Q: The target is a DUF4259 domain-containing protein from Planctomycetaceae.

Target sequence: MGAWGYNTFEDDSTCDWAYDLYTAKNTVQFLRESLTPEDSDDYLEYDDCCSILGAAETVYSLLFEVRDSPPVEFQEWVQNHRGLDVTDLKPVCVLGLNRVLSKNSELNELWSENSTEYPEWKGNIERMIHAFNA

Starting minibinder: VKVSVFTEETLRRLFKRAVYKEFKGVLRPEELEKIREAFKYIRSREELYELLEEVLKNYEDEEDRRIIRRFFRRAISYFEILSRAQ

Modelled complex:
Amino acid sequence: MGAWGYNTFEDDSTCDWAYDLYTAKNTVQFLRESLTPEDSDDYLEYDDCCSILGAAETVYSLLFEVRDSPPVEFQEWVQNHRGLDVTDLKPVCVLGLNRVLSKNSELNELWSENSTEYPEWKGNIERMIHAFNA
Amino acid sequence: VKVSVFTEETLRRLFKRAVYKEFKGVLRPEELEKIREAFKYIRSREELYELLEEVLKNYEDEEDRRIIRRFFRRAISYFEILSRAQ
């Protein structure tokens, strides 16, 4: 309910996004679309930020490891999809994650008001960017 | 008794796209202003749920109700993130 932590799936909007992941017909296309939400301006709204974060975390989990004890359903989904080739999504993950960390991100503006947890939230995202660029 | 986490800057951000995107044609500007004003006095997640139910009393269309609930879900996330500051 709401946002109970700073990890990717500790937010209701991101968990709702994950149910769409679990039922997606074309997983790679769904991930690509999630990472590149269409917008009539440069402002990244809350739910679009969460979709980018969820998709990037999914690509990270498939390529590297599952982090931070996400819902068991997500962990099982990743295990069942280990053969999915998402390497080509790494550049768009980096672009999307940088948008989430930008000044035009609703989620970044909101988290920056929580000075105690903002470094943890931001660091969680930056570690994904670094892994994708490695 | 704590002051609401919904400061003027927070309310500006939360309501920034409500008129033009989230509530397009669902809520009148005067209703939005009443909700925005009520947010200044919200001190708990439970009070957000109570306000949601009060607003929903005036809406029968399920699509309208879904749009209103989606906005309040985002508001609850705001409340939880801001309340954990400190």

A: All structures and binding outcomes here are computed predictions, not measurements.

Q: What happens when the binder's tyrosine 78 is mutated to glutamate?

A: Predicted affinity falls sharply. Tyr78, on the binder's fifth helix, rests against the target's Tyr46, Glu106 and Leu110 and hydrogen-bonds to Glu106. The mutant has no reliable pose, plausibly because it trades an aromatic ring for a negative charge beside Glu106.

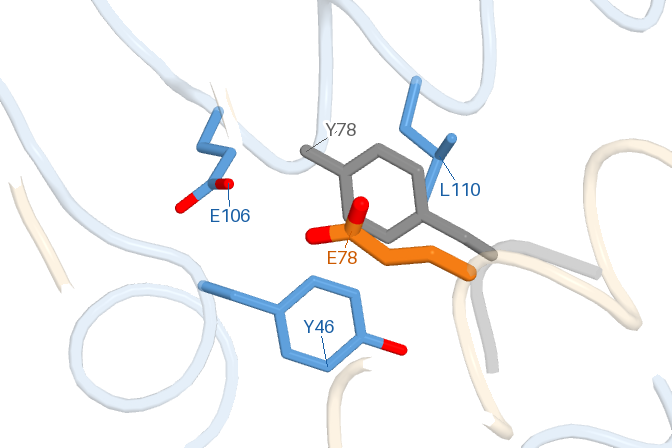
Tyrosine 78 to glutamate near the target's Tyr46, Glu106 and Leu110, with the old side chain gray, the new orange and target residues blue. These views use one predicted model apiece and draw its polar contacts as dashes; only those that persist from model to model count as bonds in the text.

Q: From the starting design again, what about leucine 82 to valine with glutamine 86 to tryptophan?

A: The pair is predicted to destabilize the complex. Leu82 touches the target's Leu110 and Glu113, while the shorter valine reaches only Glu113. Neither residue at 86 makes a lasting contact. Lost hydrophobic packing may be responsible, but the mutations are not separated.

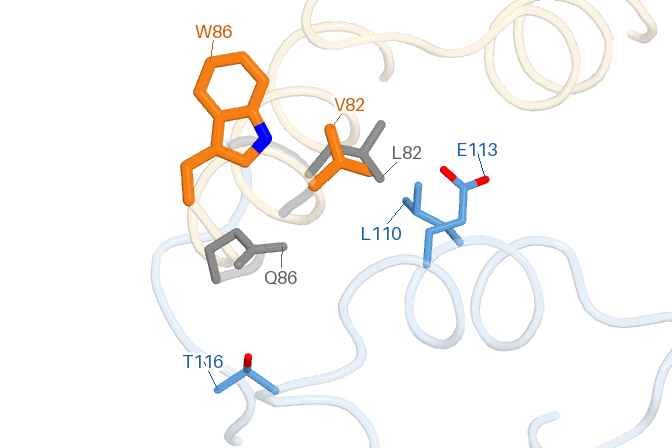
Leucine 82 to valine and glutamine 86 to tryptophan, with the target's Leu110, Glu113 and Thr116.

Q: And arginine 13 to lysine, in the first helix?

A: Predicted affinity falls. Arg13 lies against the target's Glu106 and Glu109 and forms salt bridges with Glu109 and Glu113. Lysine keeps only the Glu113 bridge, suggesting that arginine's broad charged tip spans this acidic cluster better.

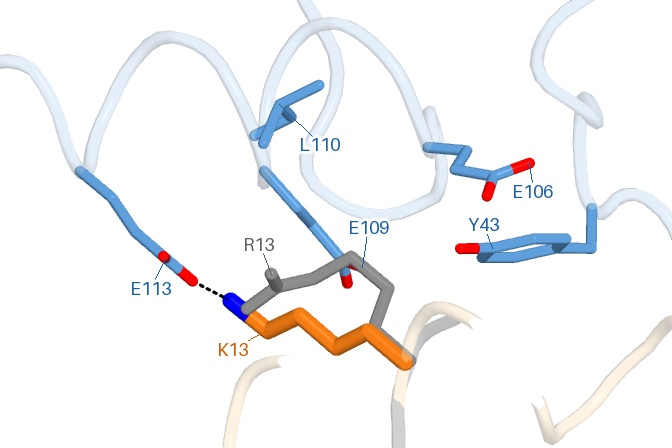
Arginine 13 to lysine, with the target's Tyr43, Glu106, Glu109, Leu110 and Glu113.

Q: How does glutamate 80 to proline fare?

A: It is predicted to destabilize the complex severely. Glu80 sits against the target's Gly2 and Ala3 and hydrogen-bonds to the Ala3 backbone. Proline cannot make that bond and probably distorts the fifth helix, which holds most of the contacts. No dependable pose emerges.

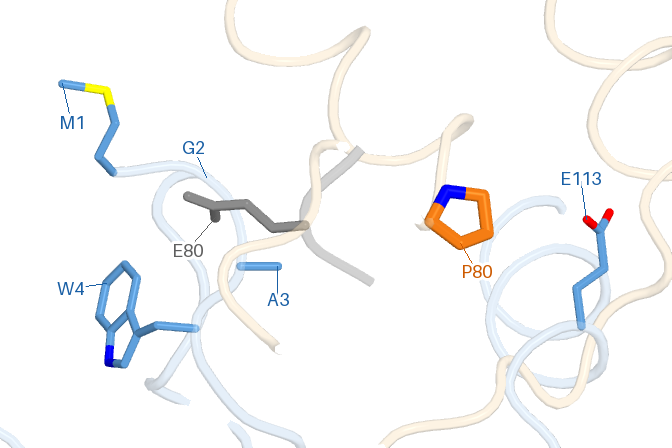
Glutamate 80 to proline, laid onto the earlier pose, with the target's Met1 to Trp4 and Glu113.

Q: What about lysine 21 to proline together with serine 77 to methionine?

A: Predicted affinity falls steeply. Ser77 nestles against the target's Gly2 and Tyr46, hydrogen-bonding to the Gly2 backbone. Methionine extends to Asp12 and Ser13 but gives up that bond. Lys21 only grazes the target, and proline makes no stable contact there. Crowding at 77 or a disturbed second helix could each be responsible.

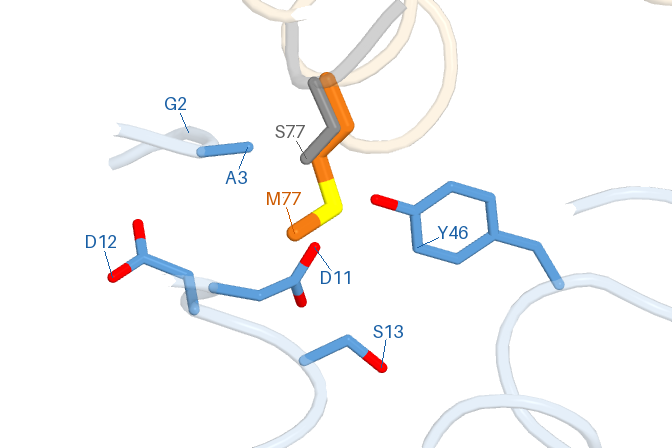
Serine 77 to methionine, with the target's Gly2, Ala3, Asp11, Asp12, Ser13 and Tyr46.

Q: What does glutamate 80 to aspartate do?

A: Predicted affinity is essentially unchanged. The shorter acid loses touch with the target's Gly2 but keeps the hydrogen bond to the Ala3 backbone, so the extra length seems dispensable. The starting sequence remains the working design.

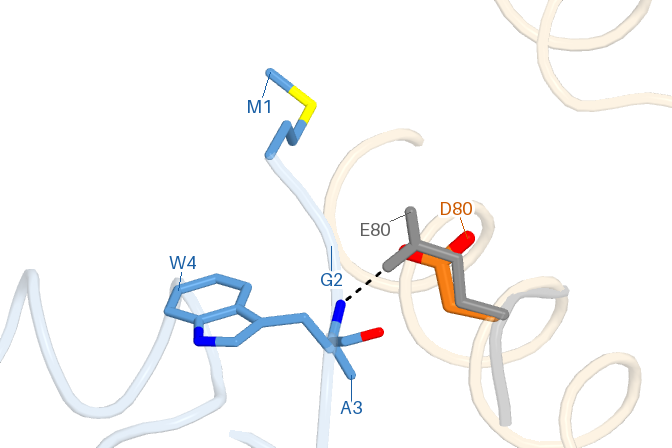
Glutamate 80 to aspartate, with the target's Met1 to Trp4.

Q: And glutamate 80 to isoleucine with isoleucine 81 to alanine?

A: Together they are predicted to destabilize the complex greatly, and the binder's placement becomes uncertain. Ile81 normally packs among the target's Ala3, Leu110 and Trp111, a hydrophobic patch that alanine would cover poorly. Isoleucine at 80 also cannot make the side-chain hydrogen bond to Ala3, so either mutation could contribute.

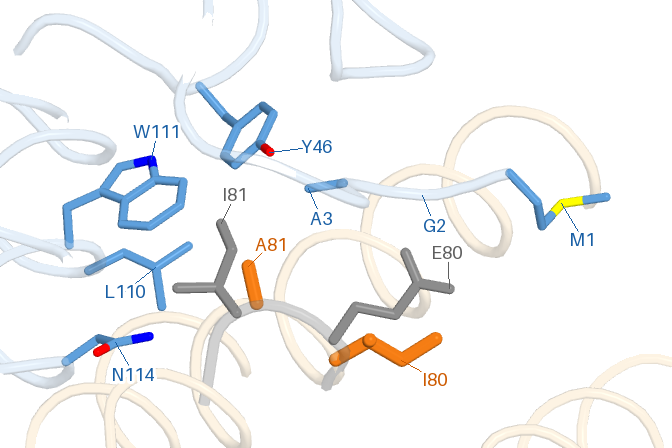
Glutamate 80 to isoleucine and isoleucine 81 to alanine, laid onto the earlier pose, with target residues including Ala3, Leu110 and Trp111.

Q: What comes of lysine 21 to glutamate?

A: Predicted affinity falls. Lys21 just brushes the target's Asp39 and Glu45, and glutamate just brushes Ser40. Such faint contacts explain little, though reversing a charge near an acidic loop may add longer-range repulsion.

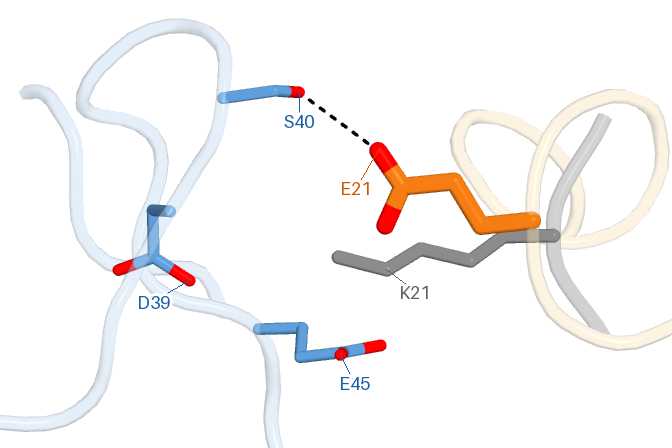
Lysine 21 to glutamate, with the target's Asp39, Ser40 and Glu45.

Q: How about arginine 73 to tryptophan, in the fifth helix?

A: Predicted affinity rises, and this becomes the working design. Arg73 lies over the target's Asp12, Ser13 and Asp16, with salt bridges to Asp16 and Asp47. Tryptophan gives up the bridges and rests on Asp12 and Asp16. Meanwhile, the binder's Tyr49 gains a hydrogen bond to Asp12, and its Arg66 gains a salt bridge and a hydrogen bond to Asp16. The ring may cover this surface while its neighbors satisfy the acids.

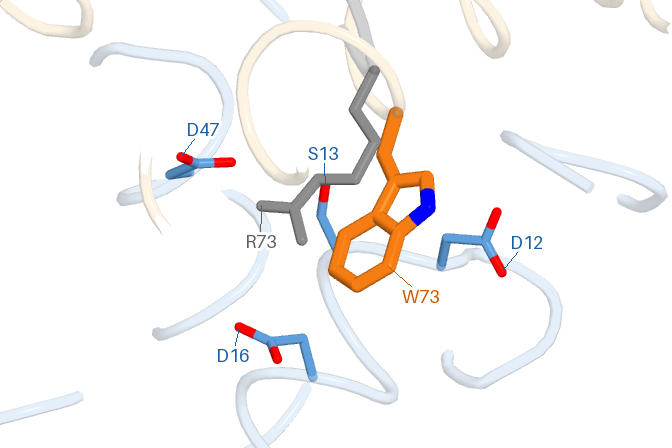
Arginine 73 to tryptophan, with the target's Asp12, Ser13, Asp16 and Asp47.

Q: With Trp73 in place, what does arginine 70 to lysine do?

A: It is predicted to destabilize the complex. Lysine keeps the salt bridge to the target's Asp16 and even adds one to Asp47. However, the hydrogen bonds from the binder's Tyr49 to Asp12 and from its Arg66 to Asp16 disappear, which may outweigh the gain.

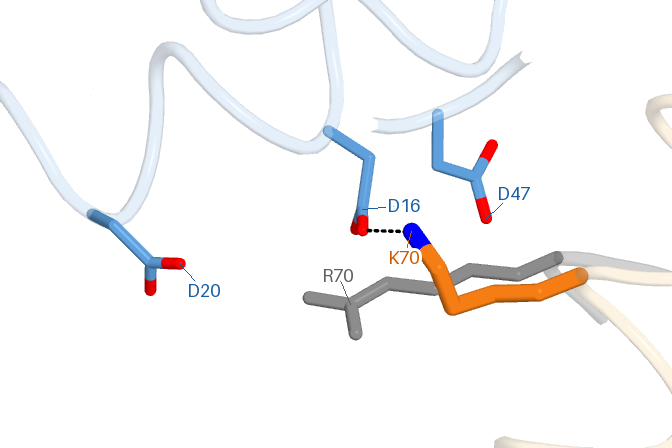
Arginine 70 to lysine, with the target's Asp16, Asp20 and Asp47.

Q: And arginine 17 to lysine?

A: Predicted affinity holds about level, and the working design keeps arginine. From a binder loop, Arg17 touches the target's Tyr43 and forms a salt bridge with Glu45, whereas lysine has no persistent contact. The contacts do not explain why this costs so little.

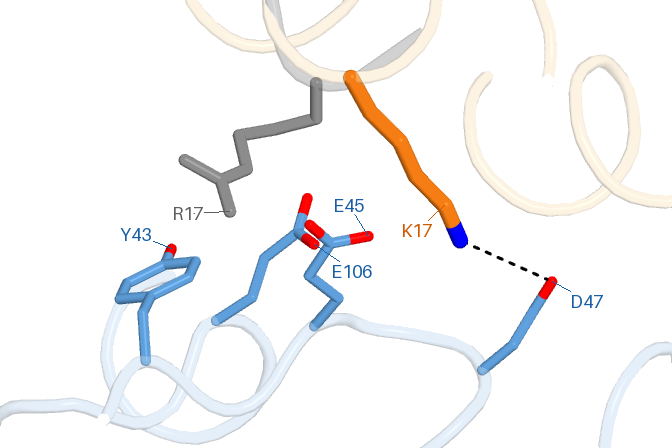
Arginine 17 to lysine, with the target's Tyr43, Glu45, Asp47 and Glu106.

Q: What about isoleucine 81 to valine?

A: There is little change in predicted affinity, so isoleucine stays. Valine no longer reaches the target's Ala3 but retains the packing against Leu110 and Trp111 and the backbone hydrogen bond to Asn114. A slightly smaller branched hydrophobe appears sufficient.

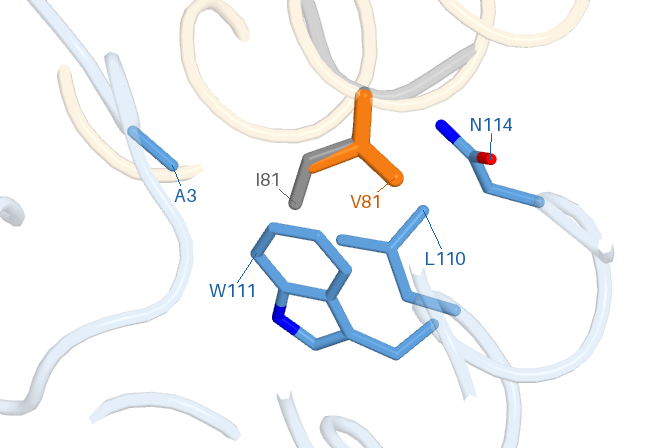
Isoleucine 81 to valine, with the target's Ala3, Leu110, Trp111 and Asn114.

Q: What follows from leucine 14 to isoleucine plus alanine 18 to glycine?

A: The pair is predicted to stabilize the complex, and both join the working design. Position 14, in the first helix, has no regular target contact before or after. Ala18, in the second helix, has none either, but Gly18 hydrogen-bonds through its backbone to the target's Glu45. Removing the methyl group may allow a closer approach, although neither mutation is tested alone.

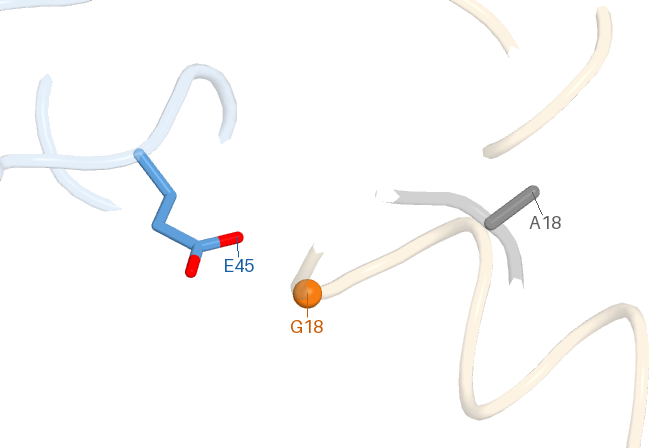
Alanine 18 to glycine, with the old binder laid onto the new pose beside the target's Glu45.

Q: On that background, what about glutamate 9 to arginine with arginine 70 to leucine?

A: Predicted affinity stays about the same, and neither is kept. Unlike Glu9, Arg9 reaches the target, forming a salt bridge with Glu113. Leu70 exchanges the bridge to Asp16 for packing against Ser13 and Asp16. The effects may offset each other, or both may be small.

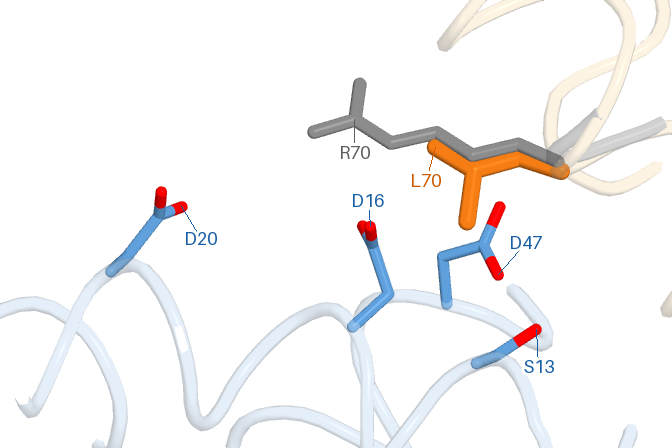
Arginine 70 to leucine, with the target's Ser13, Asp16, Asp20 and Asp47.

Q: How does glutamate 80 to asparagine fare?

A: It leaves predicted affinity roughly where it is and is not carried forward. Asparagine keeps the hydrogen bond to the target's Ala3 backbone and adds one to Met1, while the binder's Tyr49 and Ser77 lose theirs to Gly2. As aspartate also serves, hydrogen bonding seems more important here than length or charge.

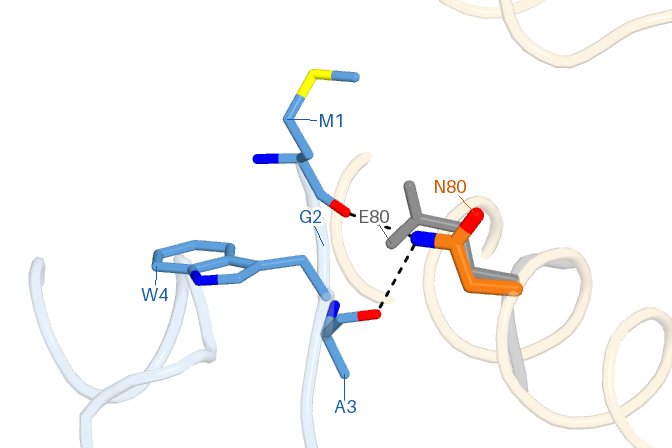
Glutamate 80 to asparagine, with the target's Met1 to Trp4.

Q: And tryptophan 73 to glutamate?

A: Predicted affinity falls by a large margin. The ring's packing against the target's Asp12 and Asp16 vanishes, glutamate finds no stable partner, and the binder's Tyr49 loses its hold on Met1, Gly2 and Asp12. These acids accommodate arginine or tryptophan but probably repel another carboxylate.

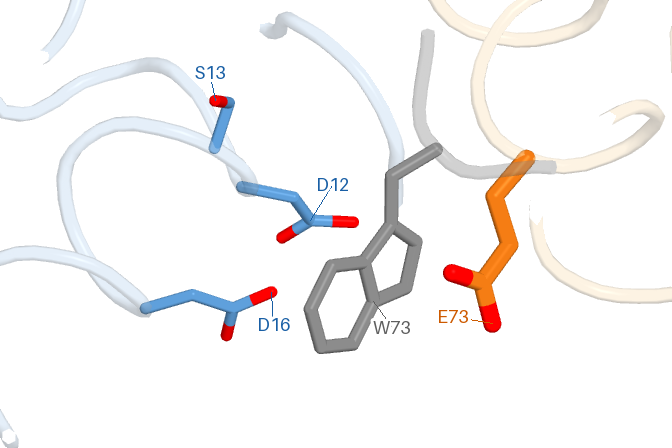
Tryptophan 73 to glutamate, with the target's Asp12, Ser13 and Asp16.

Q: What does isoleucine 81 to glycine do?

A: It is predicted to destabilize the complex drastically, leaving no trustworthy pose. Glycine has no side chain to set against the target's Ala3, Leu110 and Trp111, and it may also loosen the helix. Since valine is tolerated, the position appears to need some hydrophobic bulk.

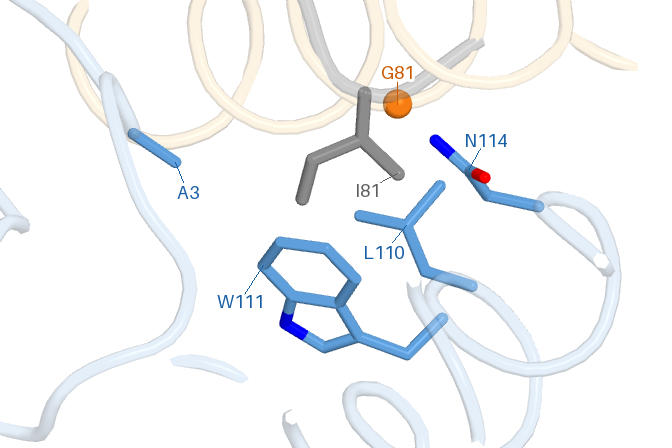
Isoleucine 81 to glycine, laid onto the earlier pose, with the target's Ala3, Leu110, Trp111 and Asn114.

Q: Which design is best overall?

A: It is the one combining arginine 73 to tryptophan, leucine 14 to isoleucine and alanine 18 to glycine. Its modeled interface is confident, and its predicted affinity exceeds that of the starting design.

Final sequence: VKVSVFTEETLRRIFKRGVYKEFKGVLRPEELEKIREAFKYIRSREELYELLEEVLKNYEDEEDRRIIRRFFWRAISYFEILSRAQ

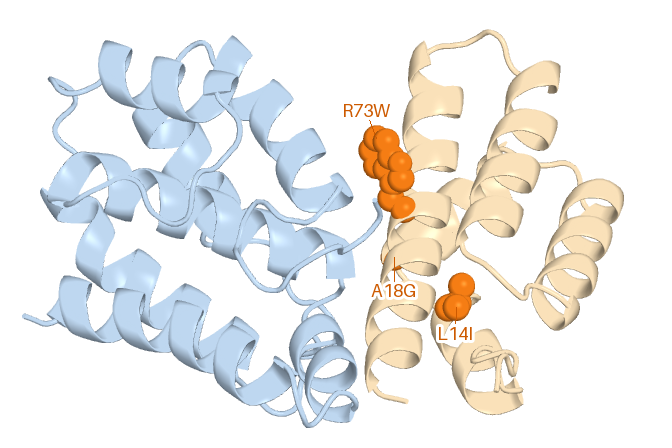
The final complex, with the target pale blue, the binder pale orange and side chains that differ from the start as orange spheres.

Q: What does this target want from a binder?

A: The predictions favor a fifth helix that brings hydrophobic and aromatic side chains to a largely acidic surface. That means isoleucine or valine at 81 against the target's Leu110 and Trp111, tyrosine at 78 against Glu106 and Leu110, and tryptophan at 73 over Asp12 and Asp16. Position 80 suits a polar residue that can hydrogen-bond to the target's N-terminal backbone. Ser77 and Leu82 look worth keeping, and Ile14 with Gly18 is favored, though all four rest on paired mutations.

Around this core, the binder's Arg13, Arg66 and Arg74 meet the target's acids, and arginine is preferred to lysine at 13 and 70. The predictions disfavor glutamate at 21, 73 or 78, proline at 80, and stripping the side chain from 81. An extra salt bridge does not guarantee higher predicted affinity, so each mutation is best judged along with what its neighbors gain or lose.